Q: What surface does this nanobody cover on its target, the hydrolase TatD from Synergistota?

Target: MFLTDTHCHLNREYFPGGLSELFANAAANDVKRMIFASADEASSREAAELAERQRDAPEIYALAGVHPHEAKNASSDYLSAIEDIAGSERVLAIGEIGLDYFYDISPRGVQRRILAEQIELAAKINKPIVIHVRDAQDKSRGDANAELLAIMRECGAERAGGVVHCFSGNADEARRALEMGFYLSFAGPVTYPKNKILREIAMNAPIEKILCETDSPYLAPQGHRGKPNEPALVRCVYEYLSMLKALPLEEFAEIVKKNGERAFRIK

Starting nanobody: EVQLVESGGGLVQAGESLRLSCAASGSDHPFPLMGWYRQPPGKQREGVAAITFDGYLIYAESVKGRFAISKANAKNTVYLQMNSLRPEDTAVYYCKVKLGLASYWGQGTQVTVSS

Modelled complex:
């Protein structure tokens, strides 16, 4: 069986046993492919370098991009640096990019500007995008999803295509992303008892548009909470979603494998 | 804005103990990770210990069994109890917190362990 974690972070501080331990645990759980997300130029470079070295057991790929949290720290030449890193075949997409009005770490105007710039870069170099979006705690204090959608349409995100990572929105937001041709990726929260609406969205989403991820080291699935998440635990997300879709795990895993290969243009 | 205030460094003899403290302020959200890094003389900064929001403990191998990290949630304060100190523990110790994916660093406190 071939499982993919489509979104995890290279946060070594959470894993003193190192990457070899994470990879061994992943192998024991049929997780054979991982995509490491990036937050800035430095982490984009690090993830890309790892992806060059680790081509099998597991297959490692990277994203390159500047996350909304790091938007205020982007250098004046960041687009050139990201474009250069994204020239590698192991860098599948421009990401993680988007808006975060929950933490509000970077000024919202800066977040919107670098989001637009990176969508346009992705379209220019013909690579998909990986979207982070999180509203303020109350939408009256900022509706990041609405602003994201407007920027995506203005900047031609449909031509690039991509993934809404760790989907946590409402049904209308899911519908809008799907209408733009985007994939929805689900992480540990889909397994949490309280998240009935999220599970309904996953159940109703077209199976050919579904991806699975951990967002490691965050968001451990139900039954594993209280400890750092890891790529091996994406298996829990596959098991849960295959049950919701009423499919055998192996059949579901094969569908999602092909979904990821289409979304990220993996040959 | 997130601010970090470190204290508790100093000069001690090998085998003695020190306790570092770091108080974090300036956020309405809990910190997913709080911890300690150190920079030994002439070397790069390295991780020492961290504690997650849920209380999961993370240690570098070199300090396991000698150092203990803890926190006081009500004060947003993280502590590092350093026992059985060795000359190689000499470093500038930095508090670090994460908020979302962003990292915030303290100014550092010197720990010197003489033989």
């Amino acid at each position: 069986m071939f499982l993919t974690d489509t979104h995890c972070h290279l946060n070594r501080e959470y894993f003193p046993g190192g990457l070899s331990e994470l990879f061994a645990n992943a192998a024991a759980n049929d997780v054979k492919r991982m995509i490491f997300a990036s937050a800035d130029e430095a982490s984009s470079r690090e993830a890309a370098e790892l992806a060059e070295r680790q081509r099998d057991a597991p297959e490692i790929y990277a994203l390159a991009g500047v996350h909304p949290h790091e938007a205020k720290n982007a250098s004046s030449d960041y687009l050139s640096a990201i474009e250069d890193i994204a020239g590698s075949e192991r860098v599948l997409a421009i990401g993680e990019i988007g808006l975060d009005y929950f933490y509000d770490i970077s000024p919202r105007g800066v977040q919107r500007r670098i989001l637009a710039e990176q969508i346009e870069l992705a379209a220019k170099i013909n690579k998909p995008i990986v979207i982070h979006v999180r509203d303020a705690q109350d939408k009256s204090r900022g509706d990041a999803n609405a602003e994201l959608l407007a920027i995506m349409r203005e900047c031609g995100a449909e031509r690039a295509g991509g993934v809404v990572h760790c989907f946590s929105g409402n049904a209308d937001e899911a519908r809008r992303a799907l209408e733009m041709g985007f994939y929805l990726s689900f992480a540990g929260p889909v397994t949490y008892p309280k998240n009935k609406i999220l599970r309904e969205i996953a159940m109703n989403a077209p199976i050919e548009k579904i991806l699975c991820e951990t967002d490691s080291p965050y968001l451990a699935p139900q039954g594993h909470r209280g400890k750092p998440n890891e790529p091996a635990l994406v298996r829990c997300v596959y098991e849960y979603l295959s049950m919701l879709k009423a499919l055998p795990l192996e059949e579901f895993a094969e569908i999602v494998k092909k979904n990821g290969e289409r979304a990220f243009r993996i040959k | 804005e997130v601010q970090l205030v470190e204290s508790g460094g100093g000069l001690v003899q090998a085998g003695e103990s020190l306790r570092l403290s770091c108080a974090a302020s300036g956020s309405d959200h809990p910190f997913p990770l709080m911890g300690w890094y150190r920079q030994p003389p002439g070397k790069q900064r390295e991780g020492v210990a961290a504690i997650t929001f849920d209380g999961y403990l993370i240690y570098a191998e070199s300090v396991k069994g000698r150092f203990a990290i803890s926190k006081a949630n009500a004060k947003n304060t993280v502590y590092l109890q350093m026992n059985s100190l060795r000359p190689e523990d000499t470093a500038v110790y930095y508090c670090k917190v994460k908020l979302g994916l962003a990292s915030y660093w303290g100014q550092g406190t010197q720990v010197t362990v003489s033989s």

A: A patch of loops and helices, including target Glu13, Tyr14, His69, Phe102, Tyr103 and Tyr218. All structures and binding outcomes here are predictions, not measurements. Numbering runs sequentially along each chain, without an antibody scheme.

Q: Each design mutates the parent sequence, the best nanobody so far. What do His29→Trp in CDR1 and Tyr56→Glu in CDR2 do?

A: The pair is computed to be strongly unfavorable, with no reliable pose. In the parent, His29 lies against target Phe102 and Tyr103, hydrogen-bonding to the Phe102 backbone, while Tyr56 rests on target Lys227 and Pro228. Either change could be responsible.

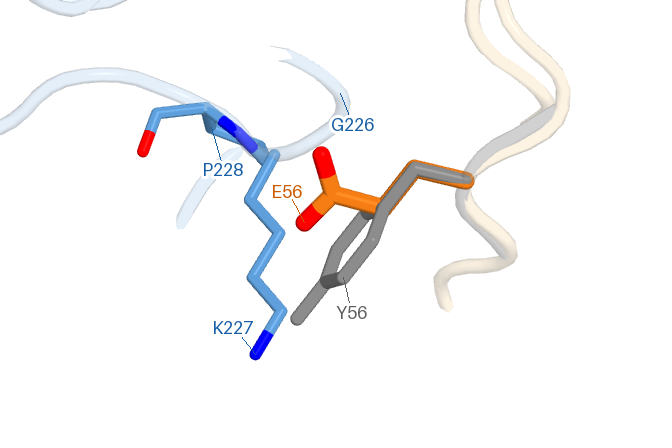
Tyr56→Glu overlaid on the parent pose near Gly226, Lys227 and Pro228, with the old side chain gray, the new orange and target residues blue. Throughout, dashed lines are the polar contacts of just the one model drawn; the text follows the consensus of the predictions, so the two can differ.

Q: What about Tyr56→Lys, with Lys98→Arg and Gly100→Tyr in CDR3?

A: This design underperforms badly in silico and cannot be placed confidently. Lys98 and Gly100 only graze the target in the parent. Losing the Tyr56 ring or enlarging Gly100 might upset the fit.

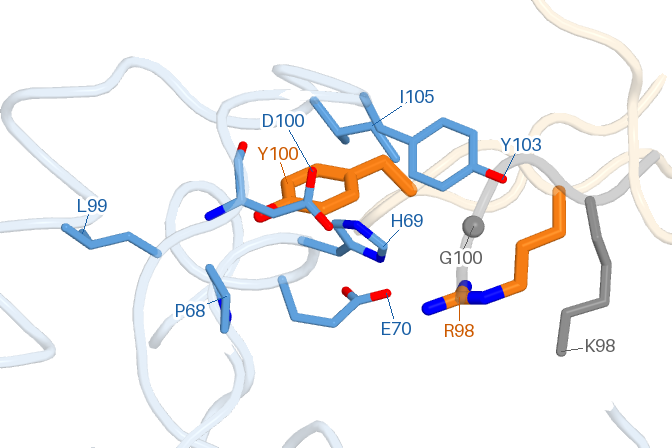
Lys98→Arg and Gly100→Tyr overlaid on the parent pose near target His69, Glu70 and Tyr103.

Q: And His29→Lys alone?

A: It is favored by the calculation and becomes the parent sequence. Lysine gives up the hydrogen bond but still lies against target Phe102 and Tyr103, so that bond appears dispensable. The contacts don't explain the gain.

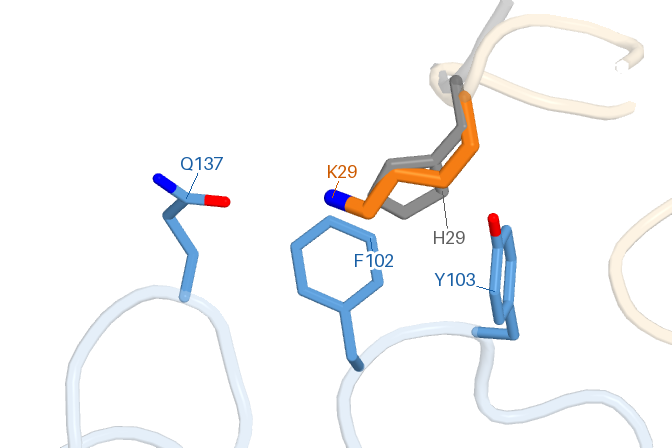
His29→Lys beside target Phe102, Tyr103 and Gln137.

Q: How do Gly100→Tyr and Leu101→Thr fare?

A: They are computed to be unfavorable. Tyr100 gains packing against target His69, Tyr103 and Tyr218. Thr101 touches target Ala39 and His69 and hydrogen-bonds to Glu70, but loses leucine's contacts with His9, His67 and Tyr218 and its backbone bond to His69. The new contacts may not repay that loss.

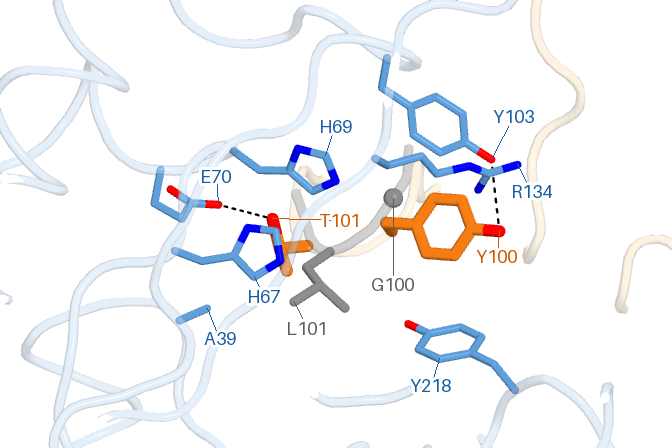
Gly100→Tyr and Leu101→Thr among target Ala39, His69, Glu70 and Tyr218.

Q: Pro32→Ile in CDR1 with Leu99→Ser in CDR3?

A: The calculation heavily disfavors them and finds no dependable pose. Pro32 only brushes target Tyr14, whereas Leu99 sits against target Tyr103 and Ile105. Small, polar serine would plausibly cover that hydrophobic patch poorly, though its effect is not isolated.

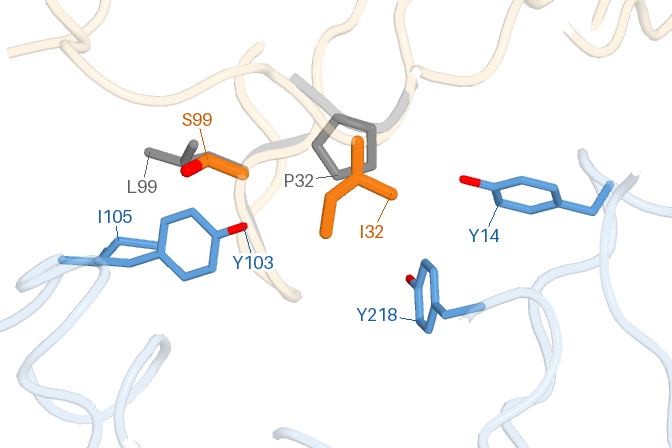
Pro32→Ile and Leu99→Ser near target Tyr14, Tyr103 and Ile105.

Q: What happens with Leu33→Val and Tyr56→Gly?

A: They underperform by a wide margin in silico, leaving the pose uncertain. Valine shortens the CDR1 side chain that meets target Glu13 and Tyr14, and glycine removes the ring from target Lys227 and Pro228. Both could cost packing.

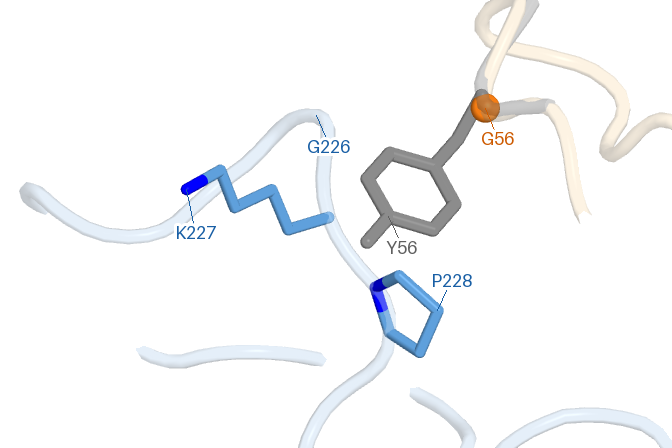
Tyr56→Gly overlaid on the parent pose beside target Lys227 and Pro228.

Q: And Lys96→Arg with Gly100→Lys, both in CDR3?

A: These are computed to be very unfavorable, without a trustworthy pose. Lys96 forms a salt bridge with target Glu13. Arginine keeps the charge but changes its geometry, while lysine at 100 adds bulk and charge near target His69 and Tyr218. Their effects cannot be separated.

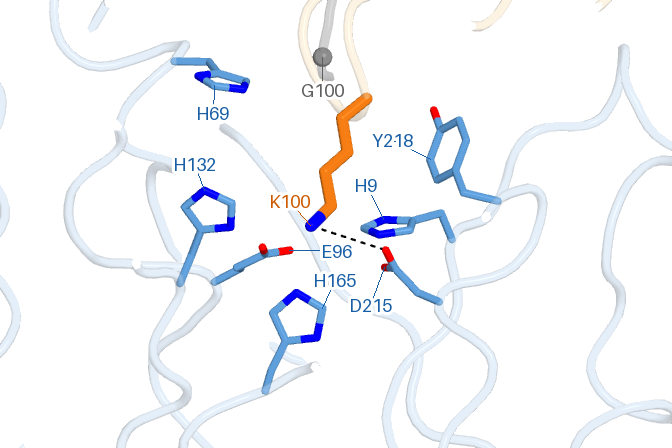
Gly100→Lys near target His9, His69, Glu96 and Tyr218.

Q: What of Asp54→Glu and Ile58→Val in CDR2, plus Lys98→Val?

A: The trio is strongly disfavored by the calculation, and no convincing pose emerges. In the parent, Asp54 touches target Gly226 and Ile58 meets target Tyr14 and Pro16. Trimming Ile58, or removing a positive charge near target Glu13, could be the cost.

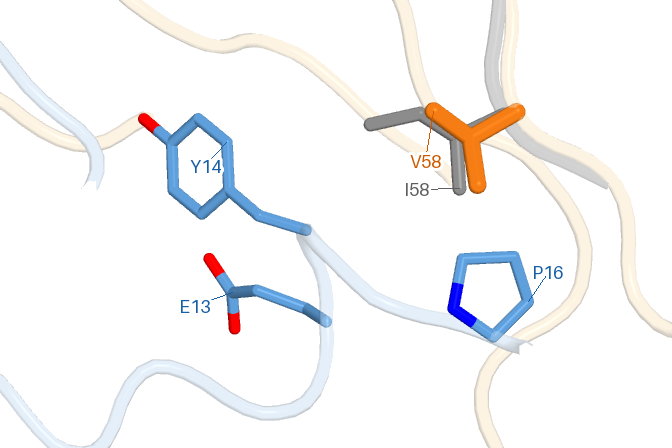
Ile58→Val overlaid on the parent pose near target Glu13, Tyr14 and Pro16.

Q: Lys29→His, Pro32→Asn and Asp54→Glu?

A: This design outperforms the parent sequence in silico and replaces it. His29 regains its bond to the target Phe102 backbone, Asn32 skims target Tyr14, Tyr103 and Tyr218, and Glu54 stays against target Gly226. Binder Leu101 loses its backbone bond to target His69, and binder Ala102 its packing on target Ile105. No single mutation can take the credit.

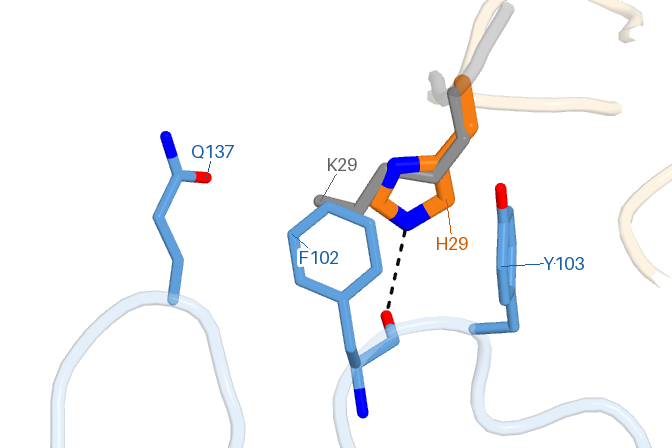
Lys29→His beside target Phe102, Tyr103 and Gln137.

Q: How about His29→Phe, Lys96→Ile and Leu101→Ser?

A: They are computed to be highly unfavorable, with no reliable placement. Ile96 cannot form the salt bridge to target Glu13, Phe29 has no side-chain hydrogen-bonding group, and Ser101 offers little to pack against target His9, His67, His69 and Tyr218. Any of these might contribute.

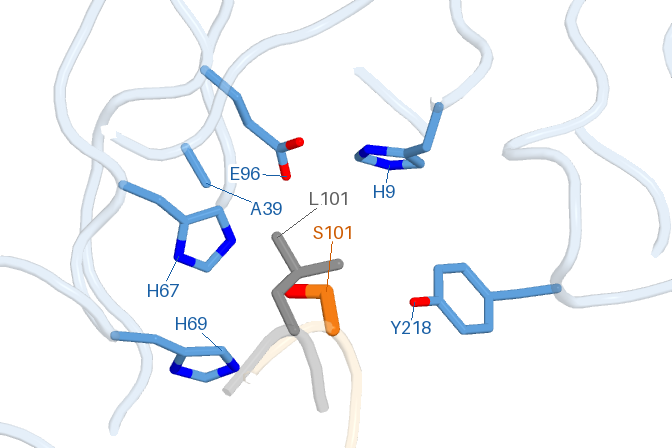
Leu101→Ser among target His9, His67, His69 and Tyr218.

Q: And Glu54→Ser, Ile58→Trp and Gly100→Leu?

A: The design falls far below its parent in silico, and its pose is unresolved. Serine shortens the side chain at target Gly226. Tryptophan might crowd target Tyr14 and Pro16, and leucine might not fit where glycine sat.

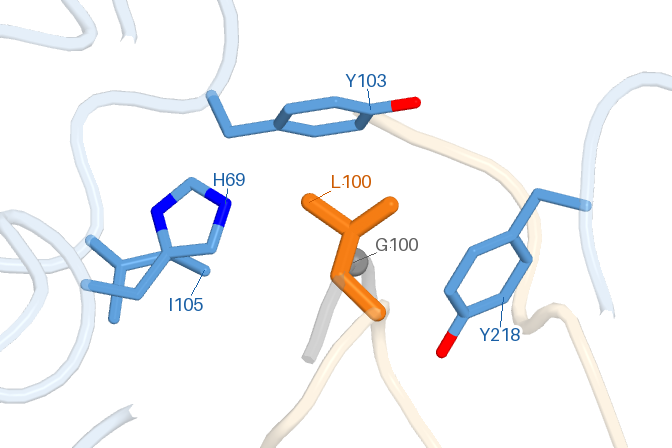
Gly100→Leu near target His69, Tyr103, Ile105 and Tyr218.

Q: What do Leu33→Pro and Lys98→Arg do?

A: The calculation favors them, and both enter the parent sequence. Pro33 keeps leucine's contacts with target Glu13 and Tyr14. Arg98 retains the salt bridge Lys98 makes to Glu13 in this parent, packs against Glu13 and target Asn11, and hydrogen-bonds to Asn11, as suits its broad guanidinium group.

Binder Tyr37, in the framework, moves its hydrogen bond to the Glu13 backbone and packs on that residue. Binder Gly100 gains a backbone bond to target Tyr218, while Leu101 slips off target His69. Arg98 also appeared in a heavily disfavored design, so its companions seem to matter.

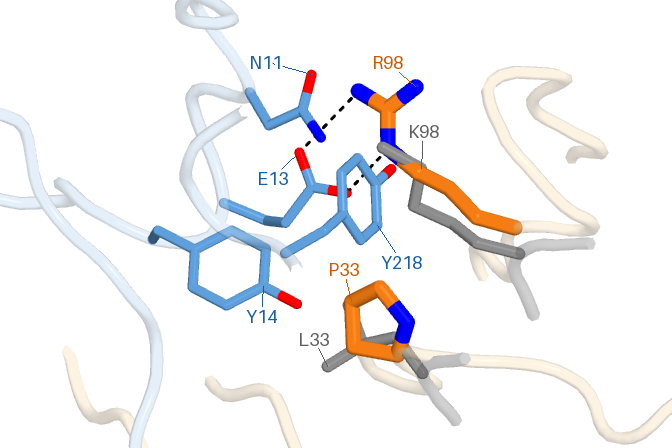
Leu33→Pro and Lys98→Arg beside target Asn11, Glu13, Tyr14 and Tyr218.

Q: What about Pro33→Tyr alone?

A: It is computed to be sharply unfavorable. Tyrosine still meets target Glu13 and Tyr14, but binder Tyr37 loses its bond to the Glu13 backbone, and Arg98 leaves target Asn11, bonding to target Tyr218 instead. The large ring seems to disturb its neighbors.

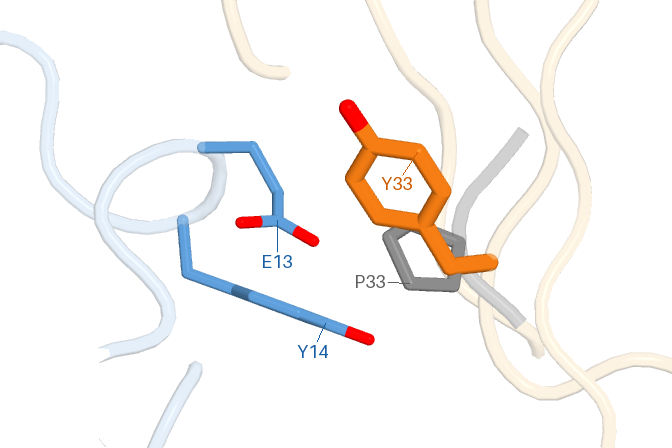
Pro33→Tyr against target Glu13 and Tyr14.

Q: Tyr59→His in CDR2 with Gly100→Tyr?

A: These underperform severely in silico. Position 59 scarcely reaches target Pro16 either way. Tyr100 packs against target His69 and Tyr103, and Leu101 gains target Ala39, but glycine's backbone bond to target Tyr218 disappears, as does Arg98's bond to Asn11. The added bulk may shift CDR3.

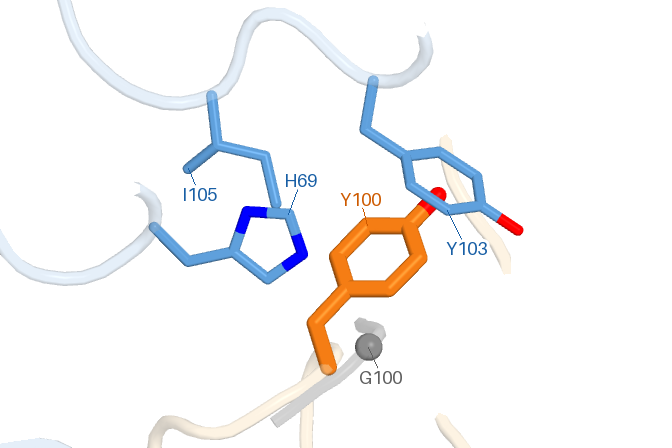
Gly100→Tyr near target His69, Tyr103 and Ile105.

Q: And Ala102→Asn in CDR3?

A: It is strongly disfavored by the calculation, with no credible pose. Alanine makes only glancing contact with target His69, Glu70 and Ile105, so the contacts explain little. A larger, polar side chain may not fit.

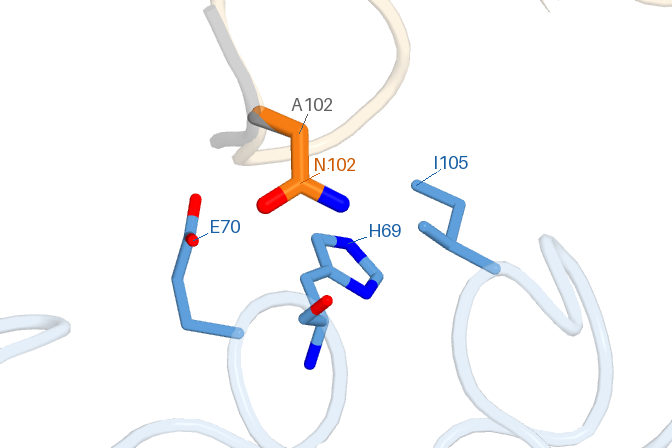
Ala102→Asn overlaid on the parent pose near target His69, Glu70 and Ile105.

Q: Which design is best overall?

A: The one carrying Pro32→Asn, Leu33→Pro, Asp54→Glu and Lys98→Arg. It far outperforms the start in silico, with a confidently modelled interface.

Its sequence: EVQLVESGGGLVQAGESLRLSCAASGSDHPFNPMGWYRQPPGKQREGVAAITFEGYLIYAESVKGRFAISKANAKNTVYLQMNSLRPEDTAVYYCKVRLGLASYWGQGTQVTVSS

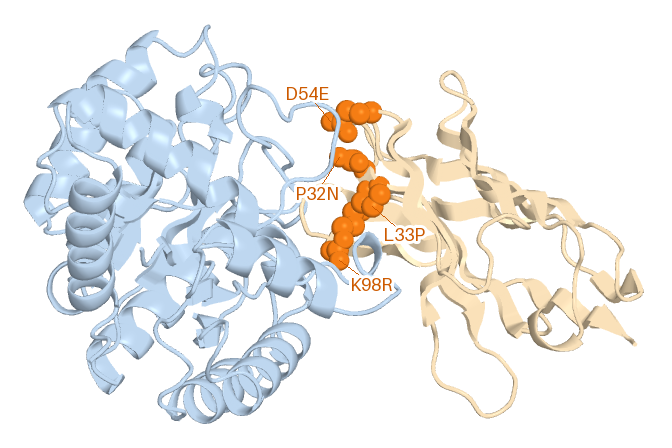
The final complex, target pale blue and binder pale orange, with side chains that differ from the start as orange spheres.

Q: What does this target want from a binder?

A: The predictions favor positive Lys96 and Arg98 at target Glu13, supported by Tyr37 and compact Pro33. They favor hydrophobic packing from Leu99 on target Tyr103 and Ile105, Leu101 on target His9, His67 and Tyr218, Ile58 on target Tyr14 and Pro16, and Tyr56 on target Lys227 and Pro228. Binder position 29 accepts histidine or lysine against target Phe102 and Tyr103.

They argue against tyrosine at binder position 33 and asparagine at 102. Designs that enlarge Gly100 or replace Tyr56, Ile58, Lys96, Leu99 or Leu101 are all disfavored too, though that evidence comes only from combined mutations.